# Changing a minibinder against ribosome recycling factor

The starting design is a 66-residue minibinder that rests its first and third helices against ribosome recycling factor from Candidatus Wildermuthbacteria.

Target: MYQEILNRIKPEMERVISFLDAELAKIRAGRVSIALIEDLLIDCYGAKNQLKQVASLSVSGPRTILIQPWDKTMLLNIEKSILSSGLGVNPIVEGDLVKLVFPAPTEDYRRNLAKVLSEKLEAAKVTVRRWREDGWRQIQDGFRQGKIREDDKFRAKDELQKLVDDYNKKIDEKGDRKNREIME

Starting design: SFQDLANKFFELLREKRKQGEKFTAEVIEGYFEQVEKENGVEITDPFLLEKKKQAIDAARSVFANQ

Here is the predicted structure of the unmutated complex.
């Protein structure tokens, strides 16, 4: 009987986790990705071409992007286009590749991201708490209606608390991982 | 190396464009195969096959959409 109540609440707790994951993914803590530059327009072959179309792109370390042109005669065109792009990063030509080293974010920016992270974690915990309250209300109603025995009511309360504790722990673990990423 | 092969492929395409050739998607793929044959290369590694596909698609975007 009370297992139906827990089974209805558990998917809602999973939705809290899924929403939190999506929100935390929006917090970009200074690790670079190819997405920063892949659509950059390069003057080559008589036209403007996207960087991903004229080079193989990879990440080498937390703040470094490597650009390997398919055609090495385009090295100077790629370098010139990056310099004029407003990225604020000076390309480094090493043999047949171009290296971009992005500066680390400022301490003030990191502090701001940590504050946003804290707000997102608290919002998730508030939602978990609301589902706990809803679950407990349904258990109490089932008891009042005679559908749940007294010993099952106490068992249901304990299982509901364990479920809440498990999801709050998941939220804390995700917060700790993102906080380490921000402070990296 | 694959990078040398890709460079020769793009060099060939630049030369053909200077000669006035208009490219189709099929012709561009054929030129990669020509460069493979001329250099005695047969690409079988799945990672390099993906890189070959990426290079051909890049060339199609640059040369066939003139």
């Amino acid at each position: 009987m009370y297992q139906e109540i827990l089974n209805r609440i558990k998917p809602e707790m999973e939705r809290v986790i899924s929403f939190l994951d999506a929100e935390l993914a929006k917090i970009r803590a200074g690790r670079v990705s190819i997405a920063l530059i892949e659509d950059l327009l390069i003057d080559c072959y008589g036209a403007k071409n996207q960087l991903k179309q004229v080079a193989s792109l990879s990440v080498s370390g937390p703040r470094t992007i490597l650009i390997q042109p398919w055609d090495k005669t385009m090295l100077l065109n790629i370098e010139k286009s990056i310099l004029s792009s407003g990225l604020g990063v000076n390309p480094i030509v090493e043999g047949d590749l171009v290296k971009l080293v992005f500066p680390a974010p400022t301490e003030d920016y990191r502090r701001n991201l940590a504050k946003v992270l804290s707000e997102k974690l608290e919002a998730a915990k508030v939602t978990v708490r609301r589902w706990r309250e809803d679950g407990w209300r349904q258990i109490q109603d089932g008891f009042r209606q005679g559908k749940i025995r007294e010993d099952d009511k106490f068992r249901a309360k304990d299982e509901l608390q364990k479920l809440v504790d498990d999801y709050n722990k998941k939220i804390d673990e995700k917060g700790d991982r993102k906080n380490r990423e921000i402070m990296e | 190396s694959f990078q040398d092969l890709a460079n020769k492929f793009f060099e060939l395409l630049r030369e053909k464009r200077k000669q006035g050739e208009k490219f189709t998607a099929e012709v561009i793929e054929g030129y990669f195969e020509q460069v493979e044959k001329e250099n005695g290369v047969e690409i079988t590694d799945p990672f390099l096959l993906e890189k070959k596909k990426q290079a051909i698609d890049a060339a199609r975007s640059v040369f066939a959409n003139q």

Helix 1 lies along target residues Gln68 to Thr73, helix 3 meets target Gln53, and both touch target Tyr45 and Trp70. All structures and binding outcomes here are computed predictions, not measurements.

## Arginine 14 to tyrosine

Problem: In helix 1, binder Arg14 touches target Tyr45, forms a salt bridge with Asp71 and hydrogen-bonds to Thr73. Does a tyrosine variant retain less affinity?

Solution: Yes, it is predicted to retain less. Its placement is uncertain, but neutral tyrosine cannot keep the salt bridge, which may explain the loss.

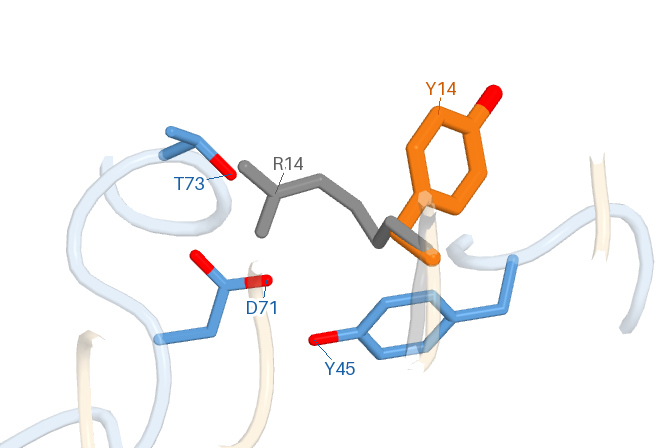
Arginine 14 (gray) to tyrosine (orange), overlaid on the earlier pose, with target Tyr45, Asp71 and Thr73 (blue). In every panel, a dashed line is a polar contact in that particular model; the text follows the consensus of the predictions, so the two can differ.

## Glutamine 3 to glutamate

Problem: In helix 1, binder Gln3 touches target Gln68 and hydrogen-bonds to the Pro69 backbone. Is glutamate a favourable change?

Solution: It is predicted to be roughly neutral, so the starting design stays. Glutamate hydrogen-bonds to target Ser56, but the binder shifts and loses some contact with target Tyr45, perhaps cancelling the gain.

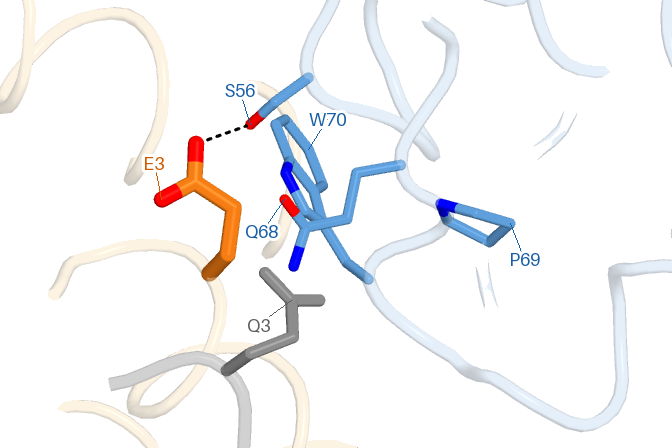
Glutamine 3 to glutamate, with target Ser56, Gln68 and Pro69.

## Glutamine 3 to lysine, phenylalanine 63 to valine

Problem: Binder Gln3 meets target Gln68 and Pro69, while Phe63 in helix 3 leans on target Tyr45. Would lysine and valine there destabilise the complex?

Solution: Yes, severe destabilisation is predicted. No reliable arrangement emerges, and neither change can be blamed alone.

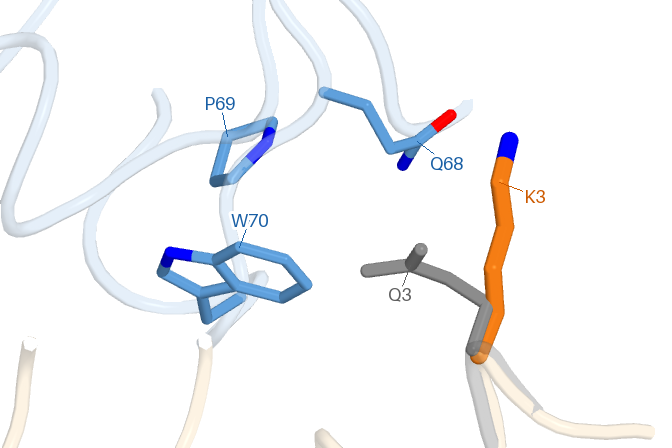
Glutamine 3 to lysine, overlaid on the earlier pose, with target Gln68, Pro69 and Trp70.

## Alanine 55 to valine

Problem: In helix 3, binder Ala55 sits against target Trp70. Is a valine variant worth synthesizing for tighter binding?

Solution: No, it is expected to bind worse. Its contacts are uncertain, though a branched side chain may crowd the tryptophan.

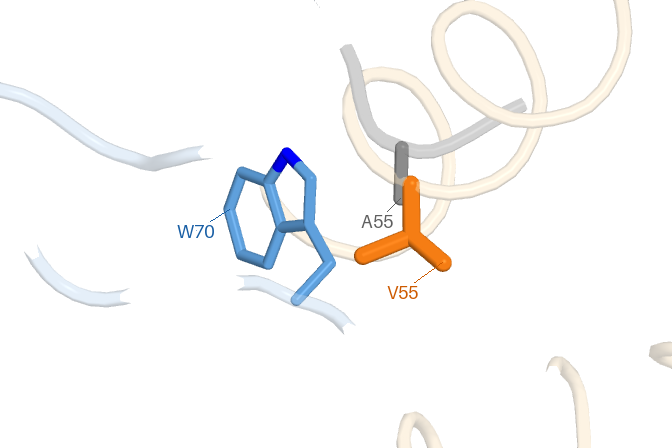
Alanine 55 to valine, with target Trp70.

## Glutamine 3 to serine, arginine 14 to lysine

Problem: Binder Gln3 meets target Gln68 and Pro69, and binder Arg14 meets target Tyr45, Asp71 and Thr73. Do serine and lysine there make a weaker binder?

Solution: Yes, the prediction is a weaker binder, with no dependable placement. Lysine keeps the charge without arginine's forked hydrogen-bonding group, but serine could equally be responsible.

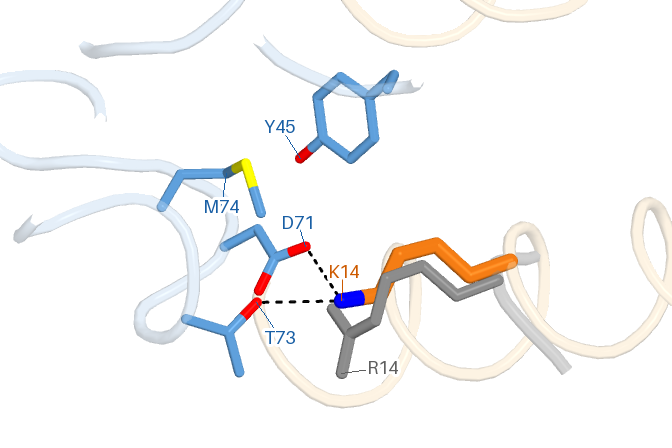
Arginine 14 to lysine, with target Tyr45, Asp71 and Thr73.

## Glutamine 54 to arginine, alanine 58 to phenylalanine

Problem: In helix 3, binder Gln54 touches target Trp70, and binder Ala58 touches target Gln53. Does a variant with arginine and phenylalanine retain less affinity?

Solution: No, it is predicted to hold far more, and both changes enter the working design. Arg54 stays against target Trp70 and hydrogen-bonds to the backbone of target Lys52 and Ala55. Phe58 reaches target Cys44, Gln53, Val54, Trp70 and Met74, plausibly filling a largely nonpolar patch that alanine leaves open. Either change, or both, could supply the gain.

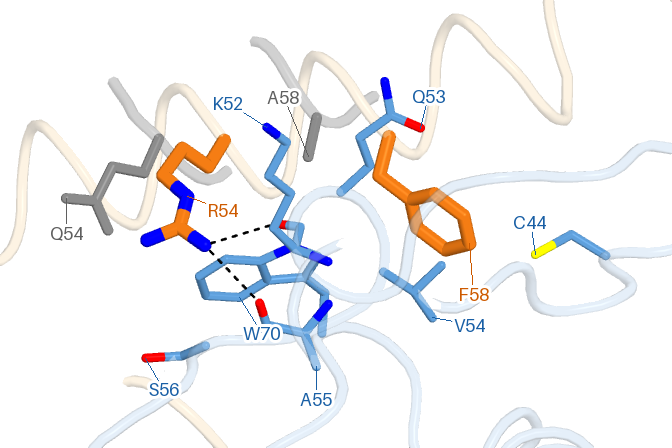
Glutamine 54 to arginine and alanine 58 to phenylalanine, with target Cys44, Lys52, Gln53, Val54, Ala55 and Trp70.

## Glutamine 3 to phenylalanine

Problem: Binder Gln3 now hydrogen-bonds to target Gln68 and the backbone of Pro69 and Trp70. Could you say whether phenylalanine is favourable?

Solution: Yes, it is highly favourable for predicted binding and joins the working design. The ring lies against target Ser56, Gln68, Pro69 and Trp70. Covering this surface apparently outweighs glutamine's hydrogen bonds.

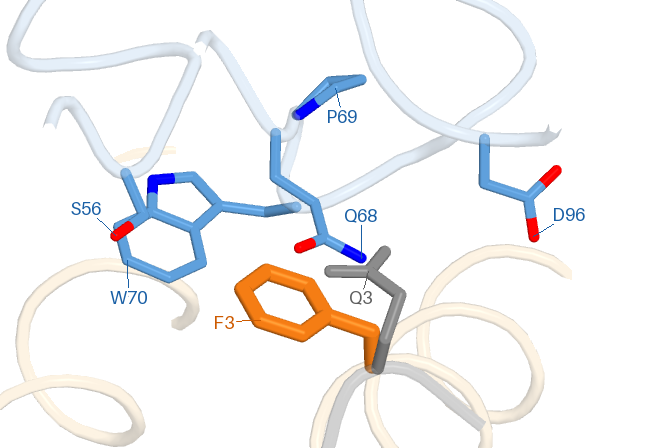
Glutamine 3 to phenylalanine, with target Ser56, Gln68, Pro69 and Trp70.

## Phenylalanine 10 to tyrosine

Problem: In helix 1, binder Phe10 rests on target Trp70 and Asp71. Would you expect tyrosine to destabilise the complex?

Solution: Yes, the complex is predicted to be less stable. Tyrosine touches the same residues, so the contacts do not explain the loss.

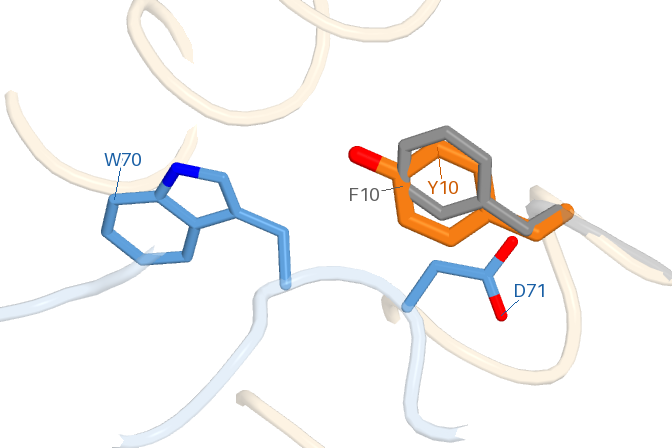
Phenylalanine 10 to tyrosine, with target Trp70 and Asp71.

## Phenylalanine 3 to leucine, glutamine 66 to alanine

Problem: Binder Phe3 covers target Ser56, Gln68, Pro69 and Trp70, while the binder's terminal Gln66 makes no lasting contact. Are leucine and alanine there worth making?

Solution: No, predicted binding is far worse. Leucine keeps only target Gln68, so lost coverage is the likelier cause, although the changes are not separated.

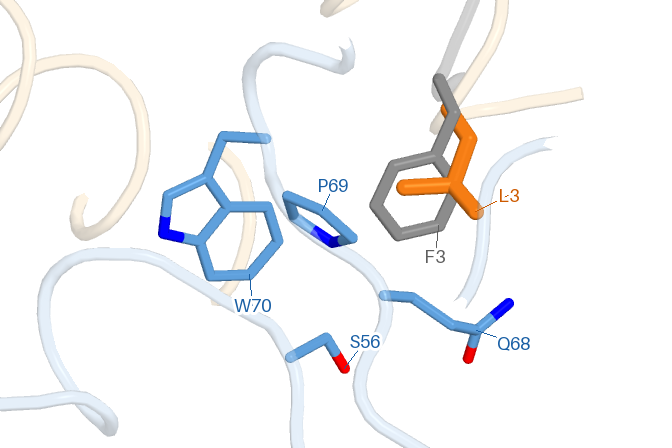
Phenylalanine 3 to leucine, with target Ser56, Gln68, Pro69 and Trp70.

## Phenylalanine 10 to leucine

Problem: Binder Phe10 contacts target Trp70 and Asp71. Does leucine make this a weaker binder?

Solution: Yes, a much weaker one is predicted, with no trustworthy placement. Together with the tyrosine result, this suggests a preference for a flat ring without a hydroxyl.

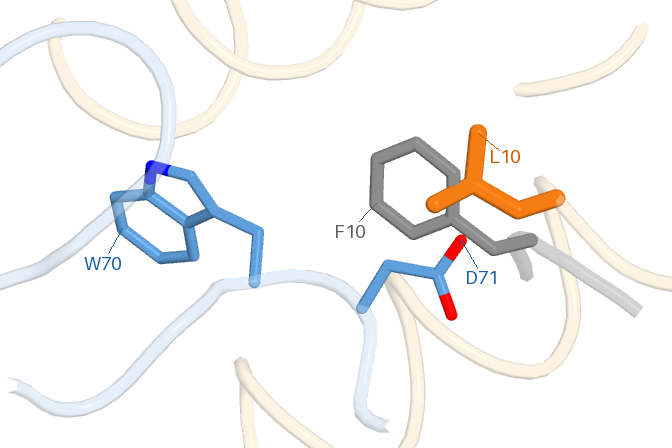
Phenylalanine 10 to leucine, with target Trp70 and Asp71.

## Phenylalanine 58 to serine

Problem: Binder Phe58 nestles among target Cys44, Asn49, Gln53, Val54, Trp70 and Met74. Does a serine variant retain less affinity than the working design?

Solution: Yes, its predicted affinity is far lower. Serine hydrogen-bonds to target Trp70 and the Gln53 backbone but misses the rest of the patch. Those bonds seem a poor substitute for buried nonpolar bulk.

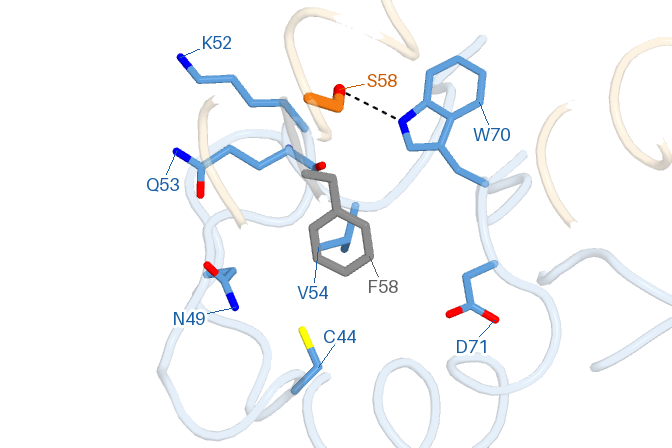
Phenylalanine 58 to serine, with target Cys44, Asn49, Gln53, Val54 and Trp70.

## Phenylalanine 3 to leucine, glutamine 66 to asparagine

Problem: Binder Phe3 spans target Ser56, Gln68, Pro69 and Trp70, while binder Gln66 has no consistent partner. Are leucine and asparagine favourable there?

Solution: No, they are predicted to be strongly unfavourable. Leucine again reaches only target Gln68. A large loss with either replacement at binder position 66 points toward the missing ring.

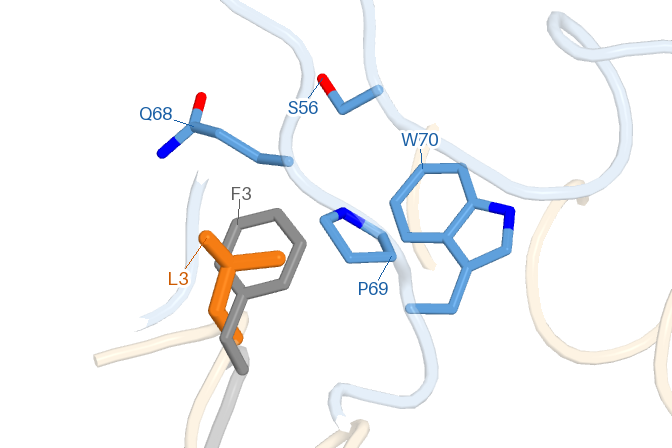
Phenylalanine 3 to leucine, with target Ser56, Gln68, Pro69 and Trp70.

## Phenylalanine 3 to histidine

Problem: Binder Phe3 lies across target Ser56, Gln68, Pro69 and Trp70. Would histidine destabilise the complex?

Solution: Yes, modelled stability falls. Histidine touches target Gln68 and Trp70 and hydrogen-bonds to the Pro69 backbone, but loses Ser56. Its smaller, more polar ring probably replaces phenylalanine only in part.

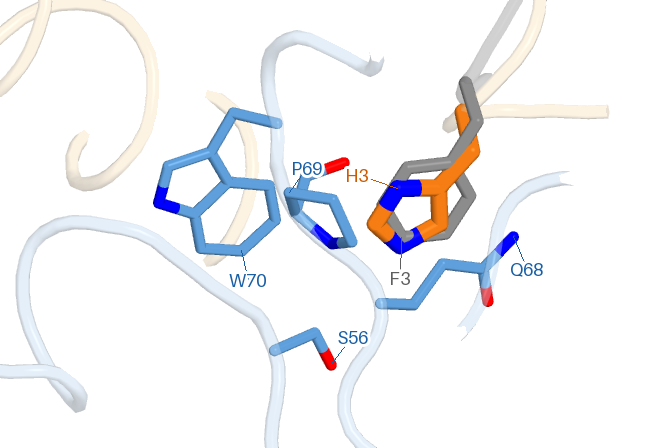
Phenylalanine 3 to histidine, with target Ser56, Gln68, Pro69 and Trp70.

## Arginine 54 to tryptophan

Problem: Binder Arg54 touches target Trp70 and hydrogen-bonds to the backbone of target Lys52 and Ala55. Is a tryptophan variant worth synthesizing?

Solution: No, it is expected to bind worse. Tryptophan rests against target Lys52, Gln53 and Trp70 without those hydrogen bonds, suggesting that bulk alone cannot replace them.

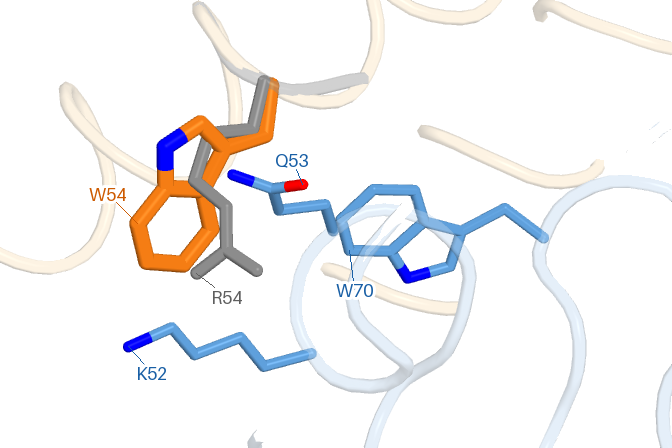
Arginine 54 to tryptophan, the old binder overlaid on the new pose, with target Lys52, Gln53 and Trp70.

## Phenylalanine 3 to proline

Problem: Binder Phe3 contacts target Ser56, Gln68, Pro69 and Trp70. Might proline make a weaker binder?

Solution: Yes, predicted binding is far weaker. Proline touches only target Gln68, and binder Arg54 and Phe58 also lose contacts. Removing the aromatic ring may alter how both helices sit.

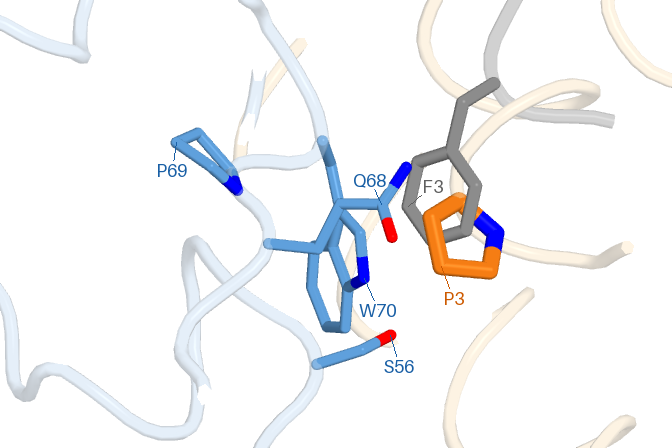
Phenylalanine 3 to proline, with target Ser56, Gln68, Pro69 and Trp70.

## Lysine 51 to leucine, valine 62 to glycine

Problem: In helix 3, binder Lys51 touches target Trp70, and binder Val62 touches target Tyr45. Does a variant with leucine and glycine retain less affinity?

Solution: Yes, it is predicted to retain far less, and its placement is unresolved. Glycine removes a side chain and may loosen the helix, but leucine could also contribute.

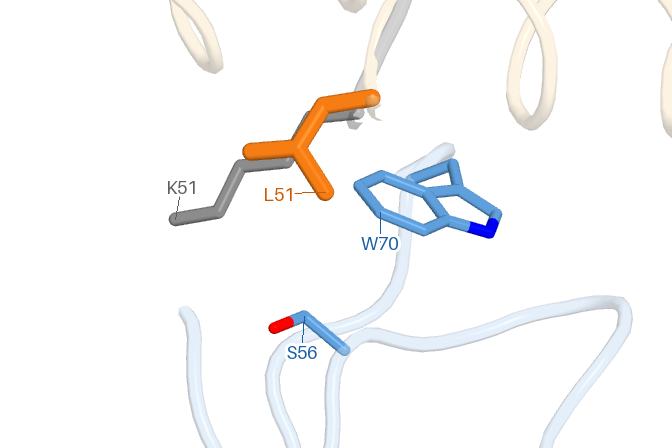
Lysine 51 to leucine, with target Ser56 and Trp70.

## What the target wants from a binder

The best design, predicted to bind far better than the start, carries glutamine 3 to phenylalanine, glutamine 54 to arginine and alanine 58 to phenylalanine.

Final design: SFFDLANKFFELLREKRKQGEKFTAEVIEGYFEQVEKENGVEITDPFLLEKKKRAIDFARSVFANQ

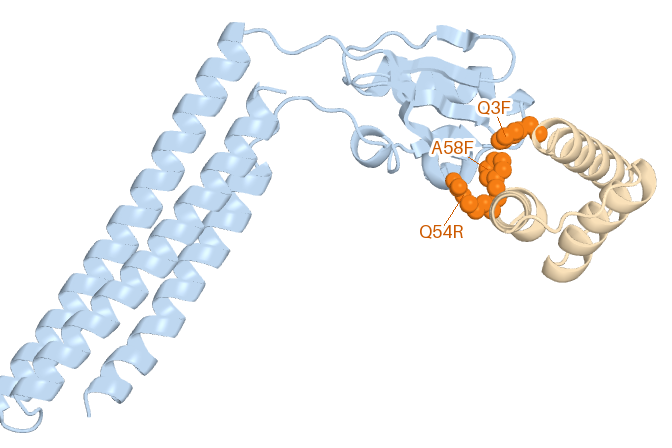
The final complex, with the target pale blue, the binder pale orange and the changed side chains as orange spheres.

The predictions favour surrounding target Trp70 with phenylalanines at binder positions 3, 10 and 58. The first also covers target Ser56, Gln68 and Pro69, and the last reaches target Cys44, Val54 and Met74. They also favour binder Arg54 for hydrogen bonds to the target backbone, binder Arg14 for pairing with target Asp71, and a small residue at binder position 55.

They disfavour smaller or more polar replacements for the phenylalanines, and the aromatic replacements tried for the arginines. Binder Lys51, Val62 and Phe63 seem safest kept, although each is changed only alongside another residue.